Designing a minibinder against an ABM domain-containing protein

Target, an ABM domain-containing protein from Bacteria: MEERITIACYKPKSGKAEALRQLMKTHLPTLKEQKLVTERASIMMEAKDGTILEVFEWKSQAAIDQAHSNPAVLKMWEKFGEVCEYIPIGKVEEAADLFSGFTPFI
Starting design, a 92-residue minibinder: QSAAEEEAIQRIINVVPGFAQTGSVESGAAYLLDIAREQGLDIEYVIDRFREEAQKFLDKGNESLAYLFSEMAIEFRVNNREYRRRVLGRNQ

Co-folded model of the target and the binder:
Amino acid sequence: MEERITIACYKPKSGKAEALRQLMKTHLPTLKEQKLVTERASIMMEAKDGTILEVFEWKSQAAIDQAHSNPAVLKMWEKFGEVCEYIPIGKVEEAADLFSGFTPFI
Amino acid sequence: QSAAEEEAIQRIINVVPGFAQTGSVESGAAYLLDIAREQGLDIEYVIDRFREEAQKFLDKGNESLAYLFSEMAIEFRVNNREYRRRVLGRNQ
Repeated sequence: MEERITIACYKPKSGKAEALRQLMKTHLPTLKEQKLVTERASIMMEAKDGTILEVFEWKSQAAIDQAHSNPAVLKMWEKFGEVCEYIPIGKVEEAADLFSGFTPFI
Repeated sequence: QSAAEEEAIQRIINVVPGFAQTGSVESGAAYLLDIAREQGLDIEYVIDRFREEAQKFLDKGNESLAYLFSEMAIEFRVNNREYRRRVLGRNQ
């Protein structure tokens, strides 16, 4: 029933870093339009290898489940699949630091 | 496979990673399978492409995505087998 916070890590494909940066600007707004996320602002940051990390909050597990059949979300995920590879946070080099530091993504 | 069919399959492949946020791919697989059917795609070929993607990610060390594509391939096969039995076999 509770809200769900996700940490997503987007490693850009070769030559796609700028495309990924532009697409990231649309991610939370798209989910908000579909009423799938809370009003909490996301936090985005960039790792030194160009991977973008995003911390954001889904309304619920049910909202996550509904995303799987939401045409607007699927269209957006298609675009992400063209420009990046999702990787586990543990494969982000900074994640091994006692205090992980990142450049703010704006 | 034609160029148009290969593009349609690649669009489906590009969507799959978004399902990584849940512990279940079952509903997403049903939705994508309906899309593949609407586009006239060879479902067994799509399953083979999911398996190829799983192997690619396994080779790269991205076990989470490899597992996801493997699960999607299984769900496609299970759902497609039920569809053929229920819908096509009933009227044949």
The structures and every effect on binding described here come from a structure prediction model; none was measured in a laboratory.

Problem: Residue 15 of the binder lies in helix 1 and starts as valine. What happens with V15→I, which adds one carbon to a greasy side chain?

Solution: Predicted affinity rises, and this variant becomes the running best. Both V15 and I15 pack on the target's L74 and E78, so the partners stay the same. Elsewhere the binder gives something up: R11 loses its salt bridge with the target's E78, and F19 no longer packs on the target's L74. A likely reason for the net gain is that the larger isoleucine fills the space beside leucine more fully.

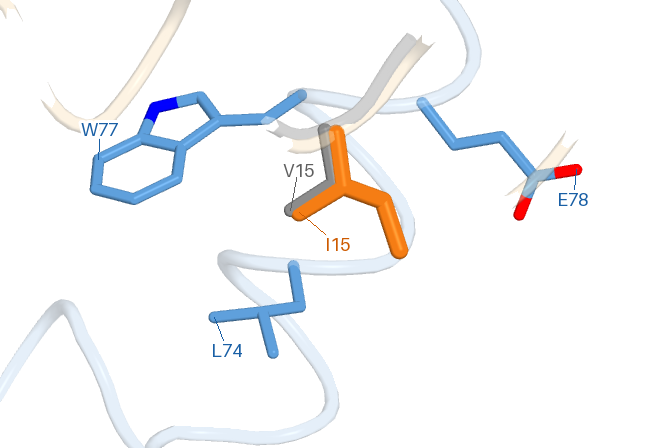
Close-up of V15→I with the target's L74, W77 and E78; the old side chain is gray, the new one orange and the target's residues blue. Dashes in these pictures mark polar contacts in a single prediction; the text follows the consensus of the predictions, so the two can differ.

Problem: Two residues further along helix 1 sits a proline. Does P17→F, which brings in a large aromatic ring, help or hurt?

Solution: This replacement is expected to reduce affinity, so the running best keeps P17. On paper the contacts improve. P17 packs only on the target's Y86, while F17 packs on the target's G81 as well. Nearby, the binder's A20 now packs on Y86, and its Q21 forms hydrogen bonds to the target's H27 and Y86. The contacts therefore do not explain the fall.

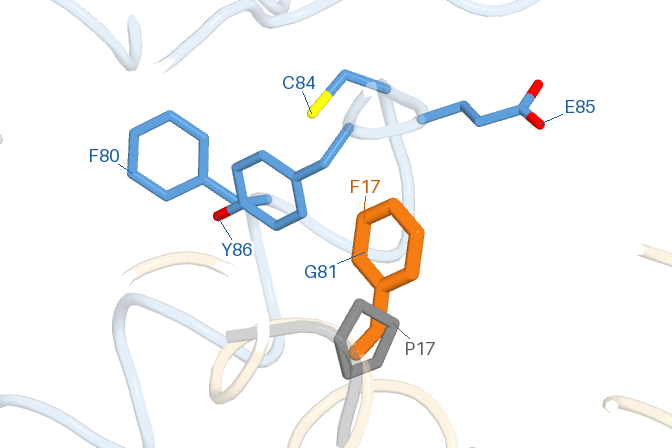
Close-up of P17→F with the target's F80, G81, C84, E85 and Y86.

Problem: F19, also in helix 1, is a large aromatic residue. Can a long, positively charged one take its place, as F19→K?

Solution: Predicted affinity falls, and F19 stays in the running best. F19 packs on the target's H68 and W77. K19 still packs on both, and its side chain adds a hydrogen bond to the backbone of H68. The binder's R11 also regains its salt bridge with the target's E78. These additions do not make up the difference, perhaps because a flexible charged chain is a poorer partner for tryptophan than an aromatic ring.

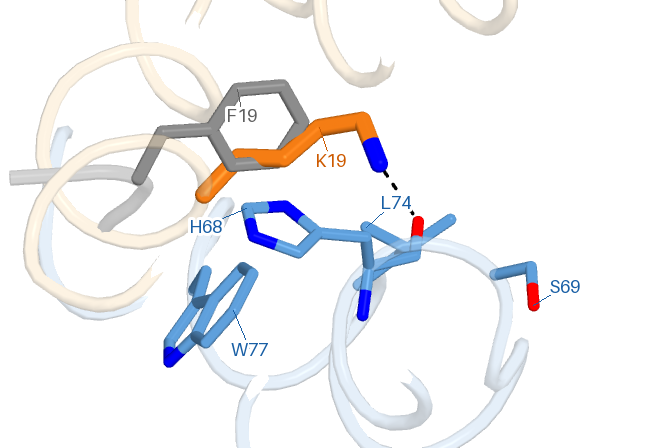
Close-up of F19→K with the target's H68, S69, L74 and W77.

Problem: What if three positions change at once, N14→F + T22→I in helix 1 and S27→D in helix 2?

Solution: A large drop in affinity is predicted, and the running best stands. Before the change, N14 packs on the target's E78 and G81, T22 packs on I64 and H68 and hydrogen-bonds to H68, and S27 only grazes D65 and H68. For the variant, the model settles on no trustworthy placement, so there are no new contacts to read. One possible contributor is the negative charge that S27→D puts near the target's own acidic D65, but the three replacements cannot be separated.

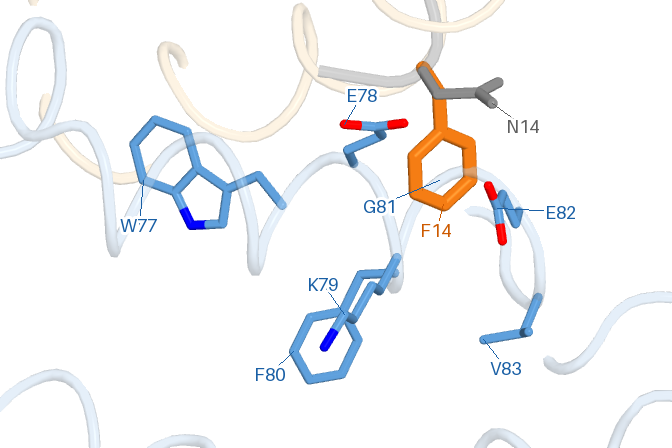
Close-up of N14→F, with the variant laid onto the earlier design's pose, and the target's W77, E78, K79, F80, G81, E82 and V83.

Problem: Y31 belongs to helix 2. What does Y31→L do, trading an aromatic ring with a hydroxyl for a smaller greasy side chain?

Solution: It is expected to weaken binding, so Y31 remains in the running best. Y31 packs on the target's S69 and L74, whereas L31 has only slight contact with H68 and S69. The binder does gain elsewhere, with a salt bridge from R11 to the target's E78 and packing of N14 on E82. The likeliest cost is the lost bulk of the tyrosine.

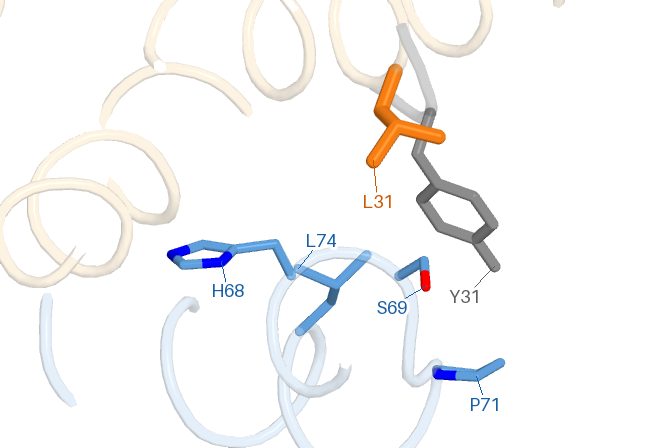
Close-up of Y31→L with the target's H68, S69, P71 and L74.

Problem: How does the binder respond to I9→L + N14→R in helix 1, together with F57→A in helix 3?

Solution: Predicted affinity falls, and none of the three is carried forward. In the running best, I9 has no lasting contact with the target, N14 packs on the target's E78 and G81, and F57 packs on E85. The variant's pose is too uncertain to show what replaces them. Cutting F57 down to alanine removes a large side chain from the interface and may contribute, though this variant cannot isolate it.

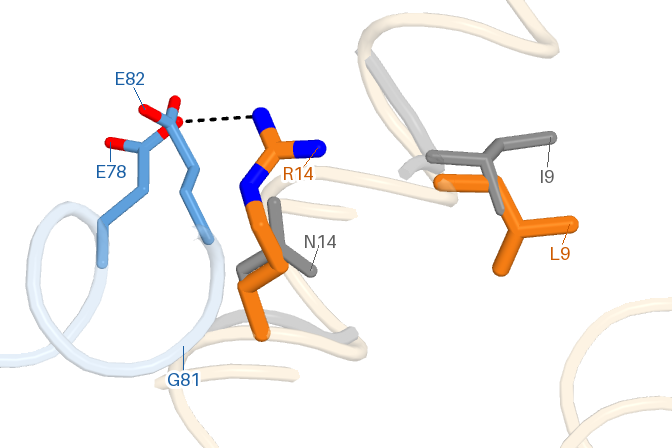
Close-up of N14→R and I9→L with the target's E78, G81 and E82.

Problem: R11, near the start of helix 1, carries a full positive charge. Would R11→H serve as well?

Solution: No: this variant is predicted to bind less well, and R11 stays. R11 packs on the target's E78; H11 does the same and adds a hydrogen bond to it. The contact list alone would suggest an improvement. Histidine is mostly uncharged at neutral pH, however, so it probably offers the acidic E78 less attraction than arginine does.

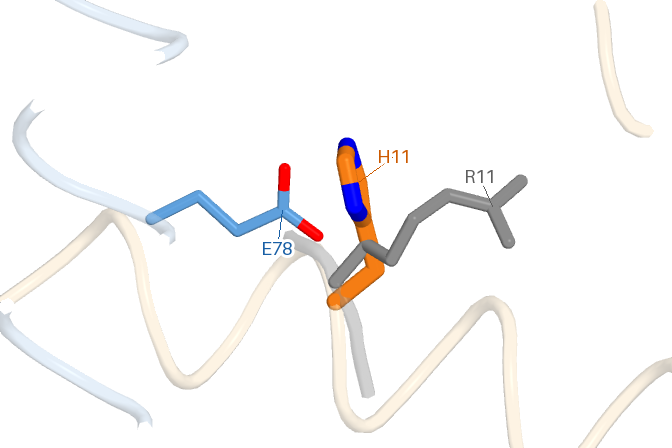
Close-up of R11→H with the target's E78.

Problem: What becomes of helix 1 when R11→S + N14→D + G18→A are made together?

Solution: Affinity is predicted to fall steeply, and the running best is unchanged. Beforehand, R11 packs on the target's E78, N14 packs on E78 and G81, and G18 lightly touches W77 and Y86. No reliable pose emerges for the variant. The set removes a positive charge and adds a negative one close to the acidic E78, which plausibly hurts, but the share of each replacement is unknown.

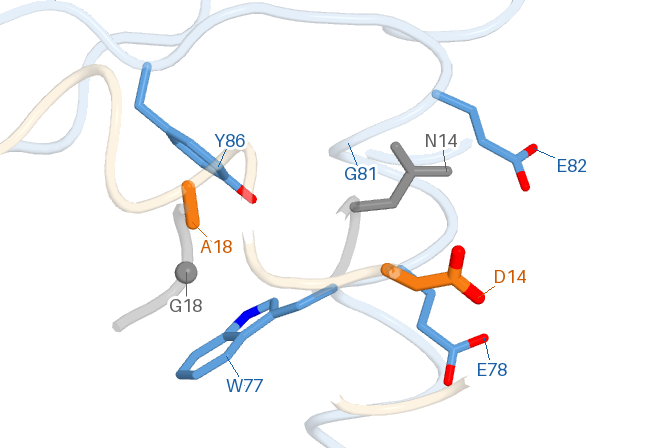
Close-up of N14→D and G18→A with the target's W77, E78, G81, E82 and Y86.

Problem: Here helix 1 takes N14→R + I15→S, and helix 2 takes Y31→F. Does the combination hold up?

Solution: It is expected to reduce affinity greatly, so the running best keeps N14, I15 and Y31. These pack, respectively, on the target's E78 and G81, on L74 and E78, and on S69 and L74. The variant has no dependable modelled pose. Serine at position 15 would give up greasy surface beside L74, a possible cause, but this set alone cannot show which replacement matters.

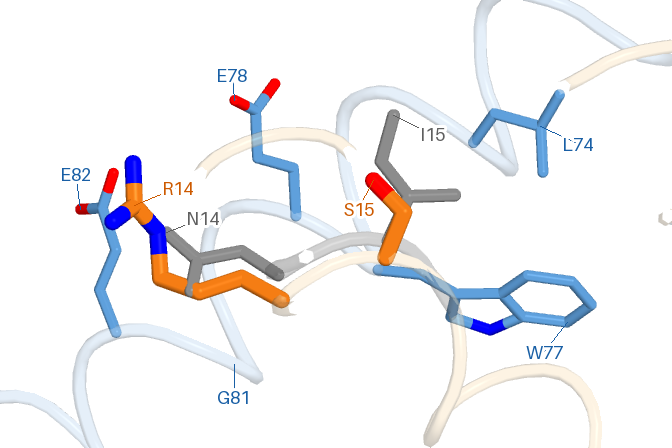
Close-up of N14→R and I15→S with the target's L74, W77, E78, G81 and E82.

Problem: What does I15→S do on its own?

Solution: By itself it brings a large predicted loss of affinity, and I15 is retained. I15 packs on the target's L74 and E78, and with S15 the model again finds no pose it can support. Serine is small and polar, so it probably cannot replace the greasy contact with L74. This one replacement is enough for a steep fall; N14→R and Y31→F, its companions in the previous variant, remain unjudged.

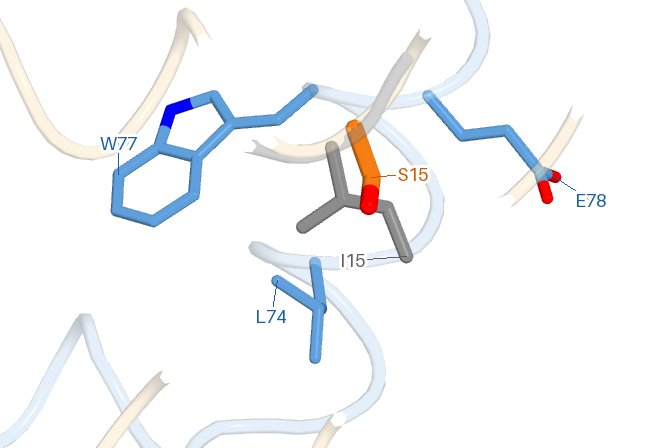
Close-up of I15→S with the target's L74, W77 and E78.

Problem: Position 17 is tried again, this time with a polar, uncharged side chain. How does P17→Q fare?

Solution: Predicted affinity rises, and Q17 joins the running best. Like P17, it packs on the target's Y86. The binder's A20 now packs on Y86 too, and Q21 hydrogen-bonds to the target's H27 and Y86. Those same neighboring gains came with P17→F, which fared worse, so they cannot be the whole story. Perhaps a slim polar chain suits this spot better than a bulky aromatic one.

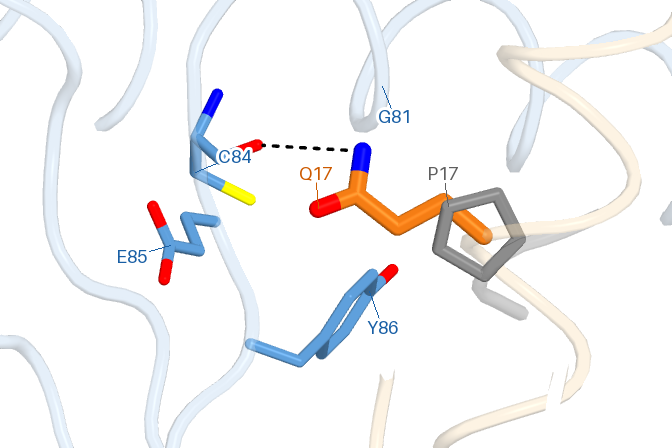
Close-up of P17→Q with the target's G81, C84, E85 and Y86.

Problem: Can the binder absorb R11→S + Q21→G in helix 1 and E63→L in helix 4?

Solution: This variant is predicted to bind less well, and the running best stays put. S11 hydrogen-bonds to the target's E78, where R11 packed on it. G21 loses Q21's hydrogen bonds to H27 and Y86 and its packing on W77 and Y86. L63 loses E63's salt bridge with K91. Elsewhere, N14 gains packing on E82, while A20 lets go of Y86 and S27 of D65 and H68. Glycine has no side chain with which to replace glutamine's contacts, but the fall belongs to the set as a whole.

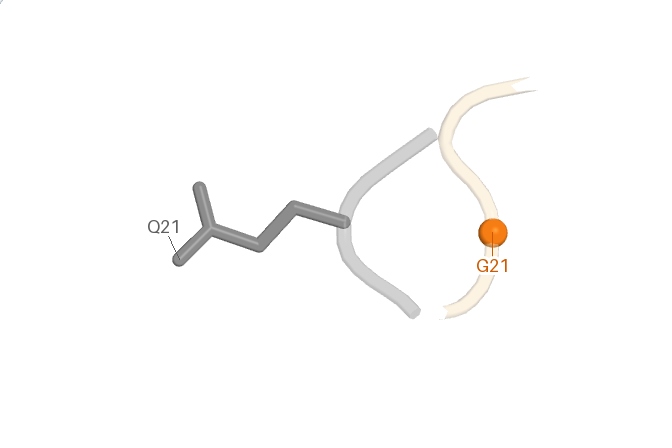
Close-up of Q21→G, with the old binder laid onto the new pose; no target residue is close enough to be drawn.

Problem: S64 is a small polar residue in helix 4. What does S64→L, a larger greasy one, change?

Solution: Very little: predicted affinity stays about the same, and the replacement is not carried forward. S64 only brushes the target's P88, while L64 packs on it. The added greasy contact is real in the model, yet it brings no clear benefit, and the contacts do not say why.

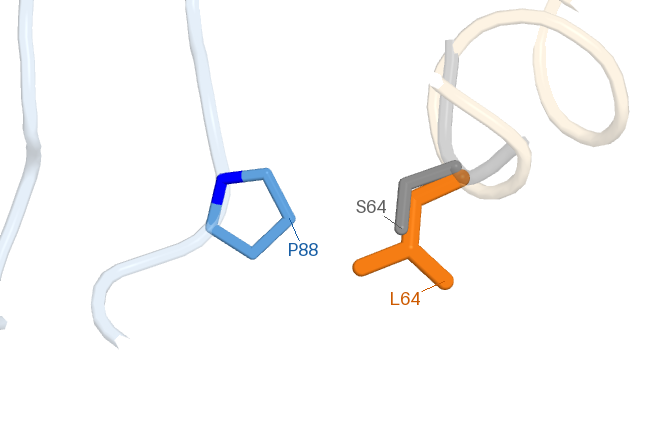
Close-up of S64→L with the target's P88.

Problem: What if S64→L is joined by L68→I + F76→L, both also in helix 4?

Solution: A large rise in affinity is predicted, and all three replacements enter the running best. L64 now packs on the target's Y86, I87 and P88. Positions 68 and 76 have no steady contact with the target before or after. Since S64→L alone made no clear difference, the gain depends on L68→I, F76→L or both, perhaps acting together with L64. An indirect effect through the binder's own packing is possible, but the contacts do not show it.

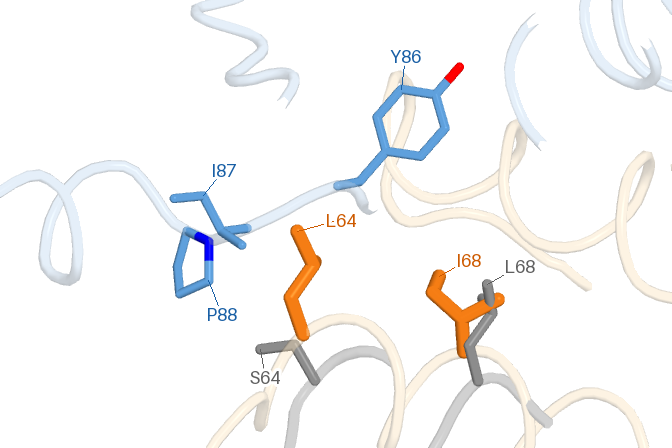
Close-up of S64→L and L68→I with the target's Y86, I87 and P88.

Problem: N62 sits in a loop. How much does N62→D matter, when it keeps the size but adds a negative charge?

Solution: It matters a great deal: predicted affinity falls sharply, and N62 stays. N62 hydrogen-bonds to the target's E85 and, through its side chain, to the backbone of Y86. D62 loses both and forms a salt bridge with K91 instead. Other contacts go as well: S27's hydrogen bond to D65, F57's packing on E85 and L64's packing on Y86. Repulsion between aspartate and the acidic E85 is a likely cause.

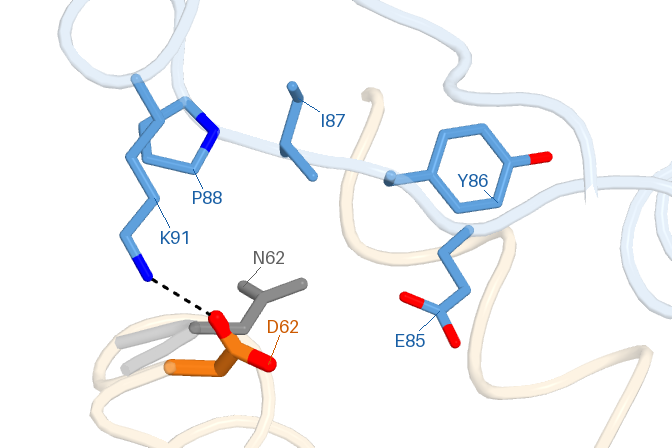
Close-up of N62→D with the target's E85, Y86, I87, P88 and K91.

Problem: Finally, three positions return to their starting residues, with I15→V + Q17→P in helix 1 and L64→S in helix 4. What is the effect?

Solution: The combination is expected to reduce affinity greatly, so the running best is kept. V15 packs on the target's E78 but no longer on L74. P17 still packs on Y86, and S64 merely skims P88, where L64 packed on Y86, I87 and P88. A20 also loses Y86, and Q21 loses its hydrogen bond to H27 and its packing on W77. Less greasy surface at 15 and 64 may be part of the reason, though the three are not separated.

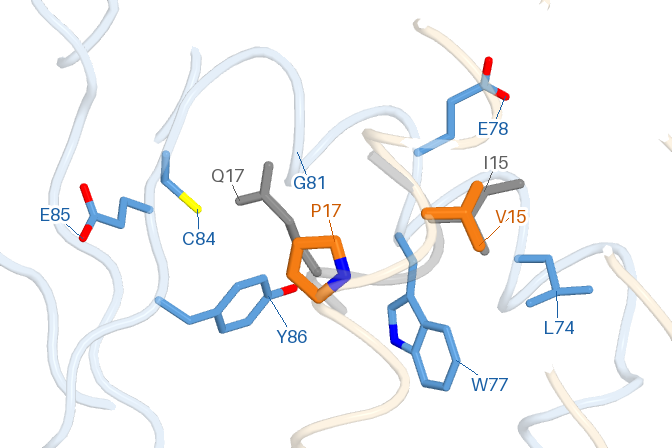
Close-up of I15→V and Q17→P with the target's L74, W77, E78, G81, C84, E85 and Y86.

The overall best is therefore the variant carrying V15→I, P17→Q, S64→L, L68→I and F76→L, with a predicted affinity far above that of the starting design.
Final design: QSAAEEEAIQRIINIVQGFAQTGSVESGAAYLLDIAREQGLDIEYVIDRFREEAQKFLDKGNELLAYIFSEMAIELRVNNREYRRRVLGRNQ

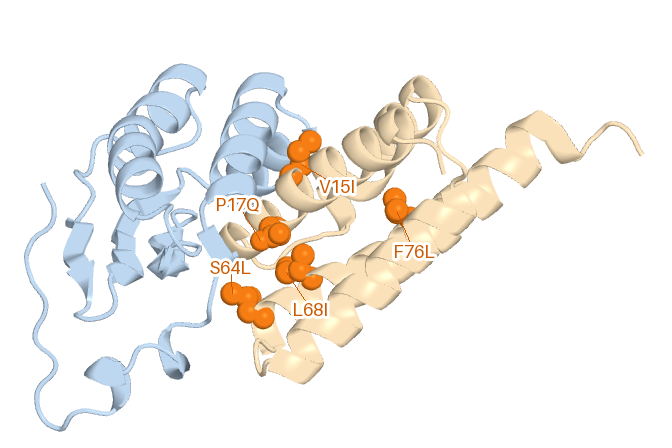
The whole final complex, with the target pale blue, the binder pale orange and the side chains that differ from the start shown as orange spheres.

What does this target want from a binder? The predictions favor a helix 1 that presents greasy and aromatic side chains to the target's L74, H68 and W77. Position 15 calls for isoleucine: valine is weaker, and serine costs a great deal. Position 19 favors phenylalanine over lysine, and in helix 2 position 31 favors tyrosine over leucine.

Around these, charge and polarity matter. Arginine at 11 suits the acidic E78 better than histidine does; serine there was tried only in groups that fared worse. Glutamine at 17 is favored over proline and phenylalanine beside Y86. Q21, with hydrogen bonds to Y10, H27 and Y86, looks worth keeping, though its loss was tested only alongside other changes. In the loop, position 62 wants neutral asparagine facing E85 and Y86. K60 forms a salt bridge with E85 and was never varied.

In helix 4, leucine at 64 adds contact but no clear gain alone; the large improvement came only with isoleucine at 68 and leucine at 76, for reasons the contacts leave open.

The predictions advise against a negative charge at 62, and hint at the same near E78 and D65, where it was tried only in groups. They also advise against a small polar residue at 15. Extra contacts are no guarantee either: phenylalanine at 17, lysine at 19 and histidine at 11 all gained some and still fared worse.